Changing a minibinder against the ferric uptake regulation protein

The target is the ferric uptake regulation protein: MGNVNKQQLKKTIRFANAKCEASGKKLTEKRQQVLEILLHAKTPLSAYELTDQFNKVMGGPILAMSVYRILDVLESVGLVHRLKSENKFMACSHLNAGCQHQLSMFLICRSCNKVVEMDDANDKVKALFNQIEVTGFTPSGSQLEISGLCCQCKLKPLKSN

The starting binder, our first baseline, is: SRAEAFLRRFPNPTAELFRELRRRVESGELTPEDVRAIFAHFDKNLNDLDDEEVYRRLRARGASDEEIQAVFDVWAAVYRRWPAQ

The structures and binding outcomes here are all predictions, with no experimental measurements behind them.

Does Ala84Arg loosen the binder's hold on the target? Yes, the predicted hold is weaker, so the baseline stays. Binder Ala84, in the terminal loop, makes a backbone hydrogen bond to target Arg82. The variant cannot be placed reliably, so repulsion between the two arginines is only a possible explanation.

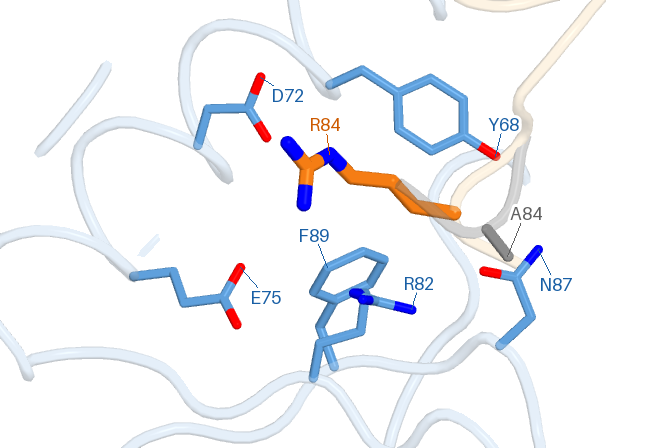
Ala84Arg is laid onto the earlier pose near target Tyr68, Arg82 and Asn87, with the old side chain gray, the new one orange and target residues blue. Each close-up shows one of several predicted models, with close polar atoms joined by dashes; the text follows the consensus of the predictions, so the two can differ.

What does Phe72Val do to binding? It impairs predicted binding and is dropped. Phe72, in the binder's fifth helix, rests against target Met65. With valine, no dependable bound arrangement emerges. The short, branched side chain probably cannot cover the methionine as the aromatic ring does.

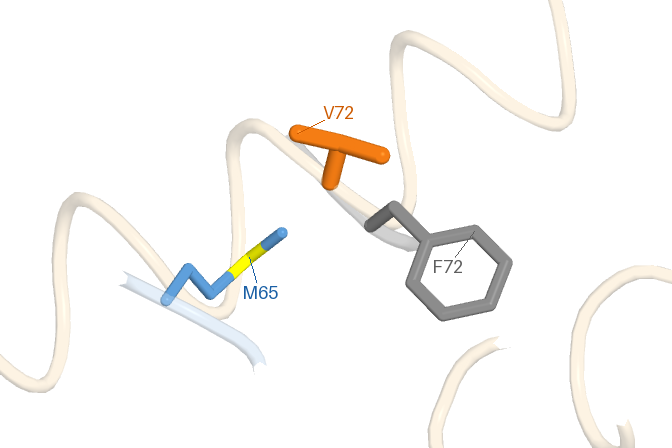
Phe72Val is shown with target Met65.

In what direction, if any, does Pro83Ala move binding? Sharply upward in the prediction, and this becomes the baseline. Binder Pro83, at the end of the fifth helix, makes a backbone hydrogen bond to target Tyr68, whereas alanine only grazes target Asn87. The gains lie nearby: binder Tyr79 now meets target Ala64 and Met65, and binder Trp82 meets target Tyr68, although binder Ala84 loses its bond to target Arg82. Removing the rigid proline may let the helix end settle more closely against the target.

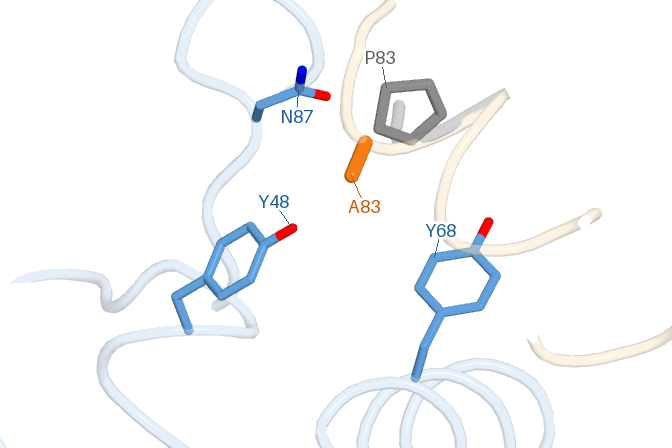
Pro83Ala is shown with target Tyr48, Tyr68 and Asn87.

Does Trp82Arg help or harm binding? Neither, really: predicted binding is about the same, and tryptophan stays. In the fifth helix, binder Trp82 lies against target Tyr68 and Arg82. Arginine instead forms a salt bridge with target Asp72 and a backbone hydrogen bond to target Asn87, but sits near the positive target Arg82. These gains and costs may cancel.

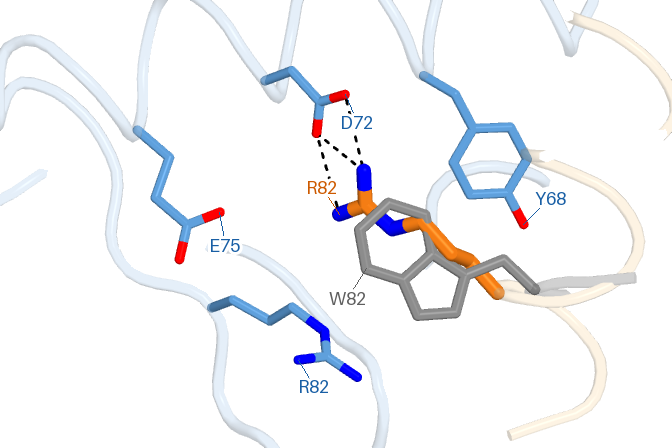
Trp82Arg is shown with target Tyr68, Asp72, Glu75 and Arg82.

Does Asp50Leu reduce how well the binder holds on? Yes, the predicted hold is greatly reduced, and the change is discarded. Binder Asp50, in the loop before the fourth helix, nestles against target Thr28, hydrogen bonds to it and forms a salt bridge with target Arg31. Leucine's side chain can supply neither polar interaction, which likely explains why the variant finds no convincing position on the target.

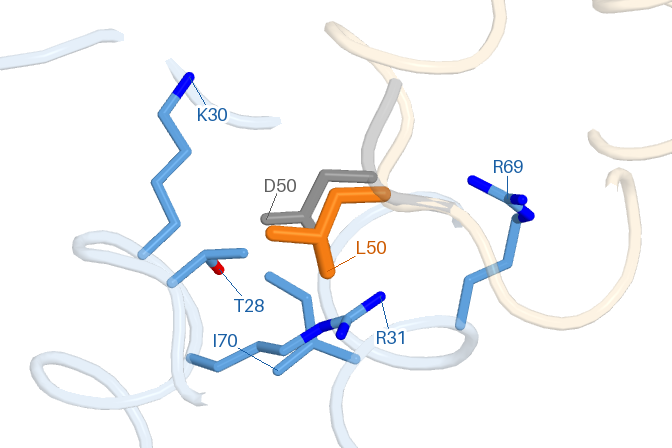
Asp50Leu is laid onto the earlier pose near target Thr28, Lys30 and Arg31.

What does Pro32Glu + Arg36Lys do to binding? It enhances predicted binding, and both changes enter the baseline. Both lie in the binder's third helix. Pro32 has no lasting target contact, while glutamate touches and hydrogen bonds to target Tyr68, despite being near the negative target Asp72. Lys36 keeps the salt bridge that arginine makes with that aspartate, and binder Trp75 loses contact with target Met65. The new glutamate contact is a plausible source of the gain, but neither change is tested alone.

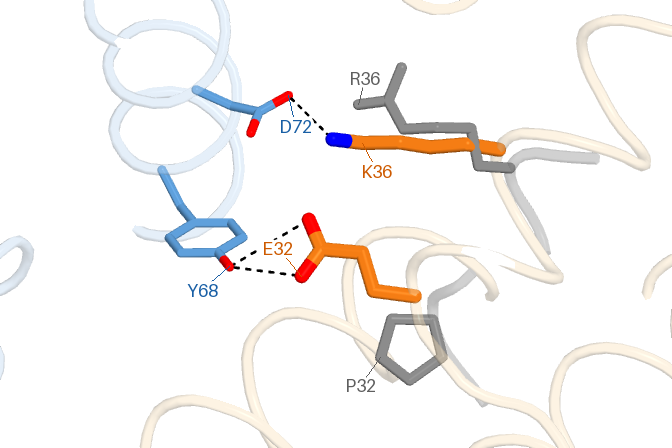
Pro32Glu + Arg36Lys is shown with target Tyr68 and Asp72.

Which way, if any, does Lys44Ser move binding? Predicted binding stays roughly put, and so does the baseline. Neither residue at this binder loop position keeps up a contact with the target, which probably explains the tolerance. Elsewhere, binder Trp75 regains target Met65, while binder Asp48 fits less closely against target Lys25.

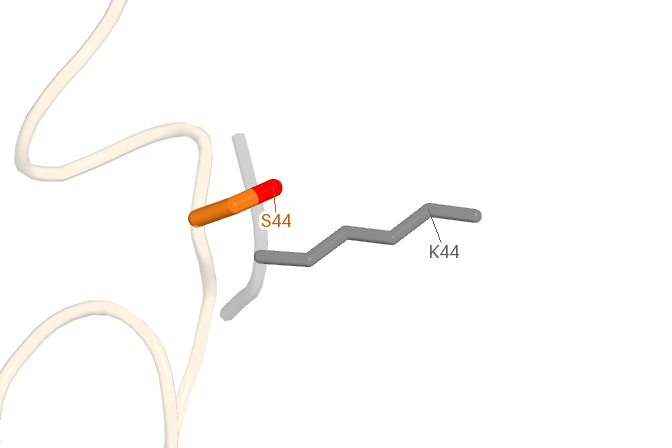
Lys44Ser is shown with no target residue close enough to draw.

Put plainly, does Lys36His help or harm? It harms predicted binding, so lysine stays. Binder Lys36 pairs with target Asp72, whereas histidine has no steady partner. Being shorter and mostly uncharged at neutral pH, histidine seems unable to replace that salt bridge. Binder Trp75 touches target Met65 again, without making up the loss.

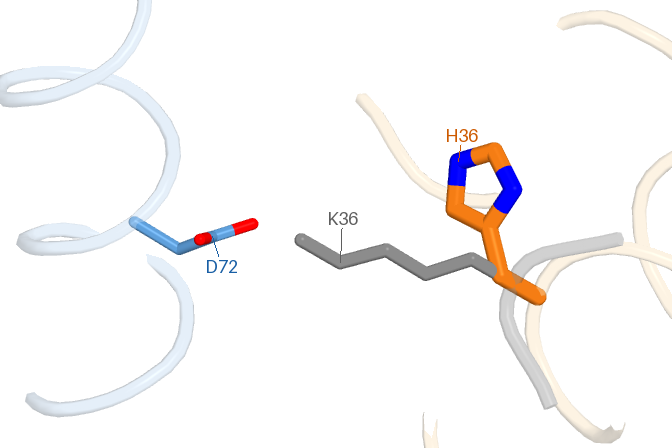
Lys36His is shown with target Asp72.

Does Leu49Trp weaken the binder's hold? No, the predicted hold is essentially unaffected, and the baseline keeps leucine. Either residue in this binder loop makes a backbone hydrogen bond to target Arg69, so the side chain may matter little. Elsewhere, binder Gln85 gains a backbone bond to target Asn87, binder Leu46 loses one to target Arg69, and binder Asp50 lets go of target Thr28.

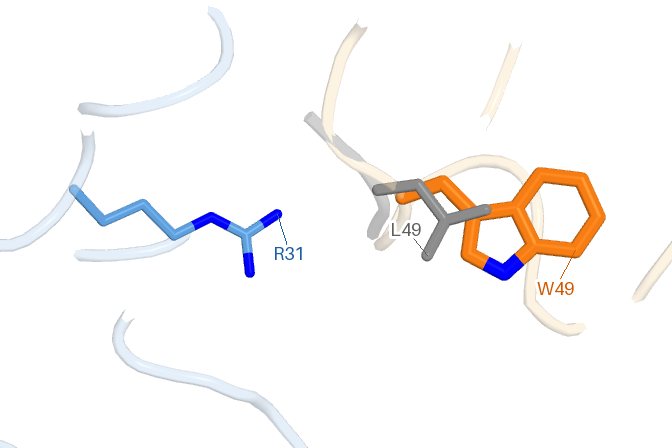
Leu49Trp is shown with target Arg31.

What effect does Asn47Ala + Trp82Val have on binding? It leaves predicted binding about unchanged, and neither change is kept. Binder loop position 47 only brushes target Arg69 and Val73, before and after. In this baseline, binder Trp82 touches target Ala47, Tyr68, Arg82, Asn87 and Phe89; valine keeps the Tyr68 contact and makes a backbone hydrogen bond to Asn87. Binder Trp75 and Tyr79 pick up target Met65 and Ala47, respectively, while binder Leu46 loses its bond to target Arg69 and binder Asp51 its close fit against target Ser66. The shifts may balance out.

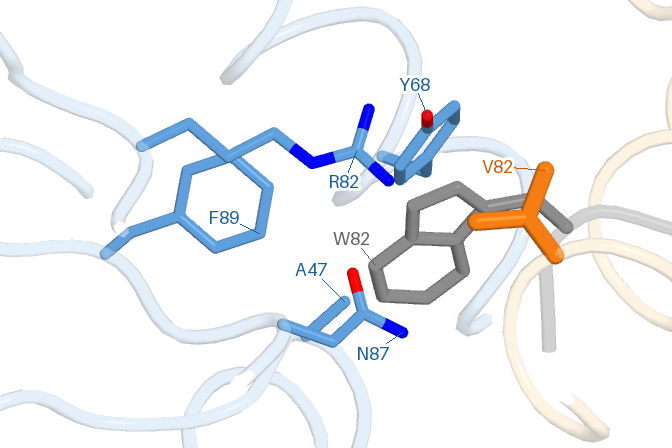
Trp82Val is shown with target Ala47, Tyr68, Arg82, Asn87 and Phe89.

In what direction, if any, does Trp75Tyr move binding? Upward, as predicted, and tyrosine joins the baseline. Both rings, in the binder's fifth helix, lie against target Arg69, and aromatic faces generally suit arginine's flat, charged group. The contacts do not explain why tyrosine does better.

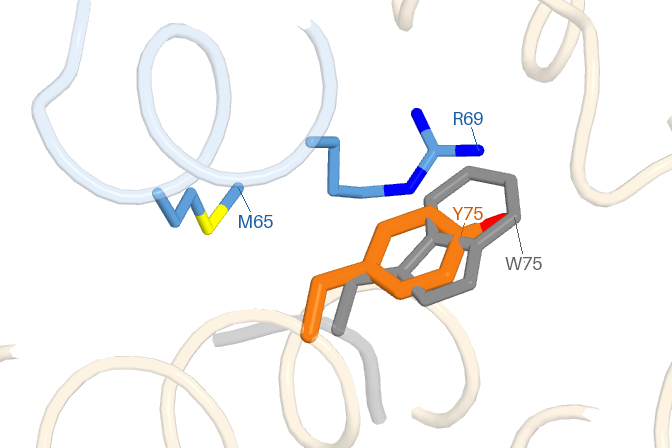
Trp75Tyr is shown with target Met65 and Arg69.

Is Ala76Asp a help or a harm? It is a harm to predicted binding, and alanine stays. Binder Ala76, also in the fifth helix, scarcely reaches target Met65, while aspartate presses against it. Putting a charge against this nonpolar side chain probably costs more in lost hydration than the added contact returns.

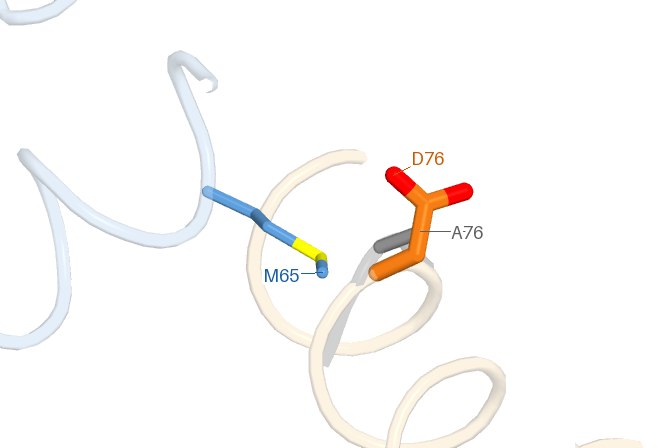
Ala76Asp is shown with target Met65.

Does Asp48Leu + Leu49Tyr reduce the binder's hold? Yes, the predicted hold is far weaker, and the pair is dropped. In the baseline loop, binder Asp48 lies against target Lys25 in a salt bridge and makes a backbone hydrogen bond to target Arg31, while binder Leu49 makes one to target Arg69. The variant has no trustworthy bound structure. Since position 49 accepts tryptophan, losing the aspartate's charge is the likelier cause, though this trial does not separate the changes.

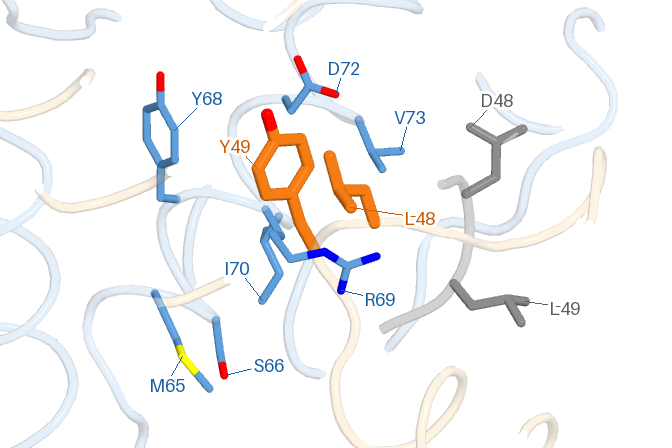
Asp48Leu + Leu49Tyr is laid onto the earlier pose near target Ser66, Arg69, Ile70 and Val73.

What does Glu32Arg + Ala76Gly do to binding? It impairs predicted binding, so the baseline stands. Binder Glu32 here hydrogen bonds to target Tyr68 and forms a salt bridge with target Arg82. Arginine trades these for close contact and a salt bridge with target Asp72, and binder Trp82 gains contact with target Arg82. Binder Gly76, like alanine, only skims target Met65. The trade may be a poor one, glycine may destabilize the helix, or both.

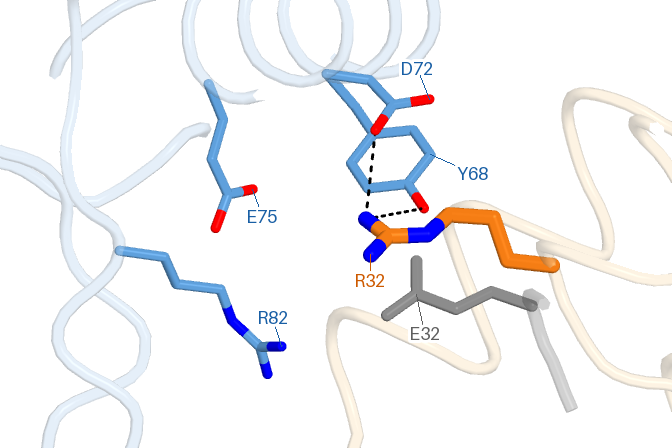
Glu32Arg is shown with target Tyr68, Asp72, Glu75 and Arg82.

Which way, if any, does Asp51Gln + Val54Asp move binding? Steeply downward in the prediction, and neither change is kept. In the binder's fourth helix, Asp51 touches and hydrogen bonds to target Ser66 and forms a salt bridge with target Arg69, which binder Val54 only just reaches. The variant's placement is uncertain. Glutamine removes the bridging charge, and aspartate at 54 may disturb the helix, so either could be responsible.

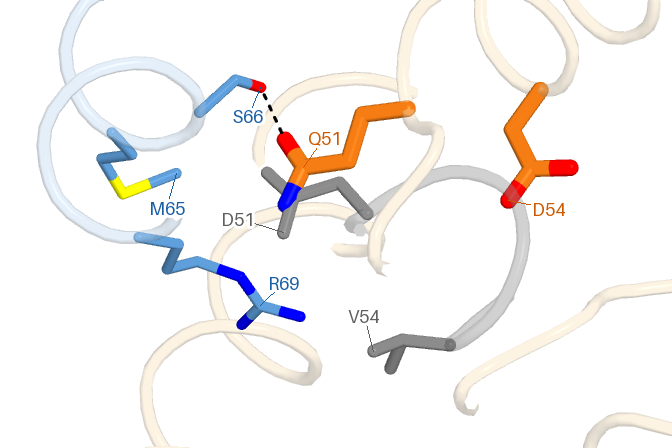
Asp51Gln + Val54Asp is shown with target Met65, Ser66 and Arg69.

The best design, predicted to bind far better than the start, carries Pro32Glu + Arg36Lys + Trp75Tyr + Pro83Ala: SRAEAFLRRFPNPTAELFRELRRRVESGELTEEDVKAIFAHFDKNLNDLDDEEVYRRLRARGASDEEIQAVFDVYAAVYRRWAAQ

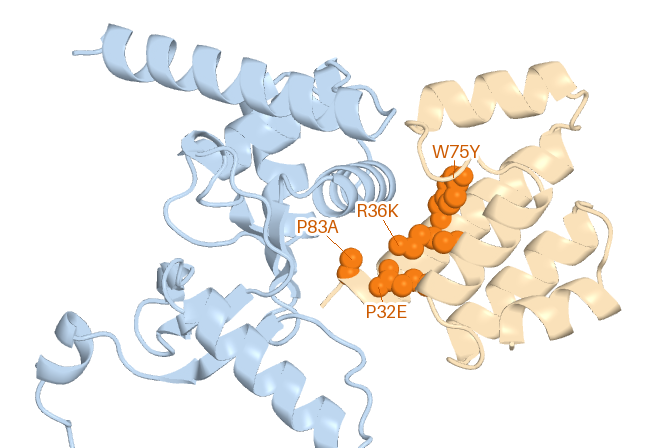
The final complex shows the target in pale blue and the binder in pale orange, with side chains that differ from the start as orange spheres.

The predictions favor a binder that meets this target's positive residues with acids: binder Asp48, Asp50 and Asp51 pair with target Lys25, Arg31 and Arg69, respectively. Every variant lacking one of these aspartates fares far worse, though only Asp50 is changed alone. In the third helix, they favor Glu32 facing target Tyr68 and Arg82, together with a long, positive side chain at 36 for target Asp72.

Along the fifth helix, they favor aromatic rings: Phe72 against target Met65 and Tyr75 against target Arg69, with the untested Tyr79 covering target Ala64, Met65 and Tyr68. Alanine is strongly preferred to proline at binder position 83, while positions 44, 47, 49 and 82 tolerate some variation. The things to avoid in the binder are removing its interface aspartates, shrinking Phe72, losing the charge at 36, placing an acid at 76 beside the target's methionine, and putting arginine at 84.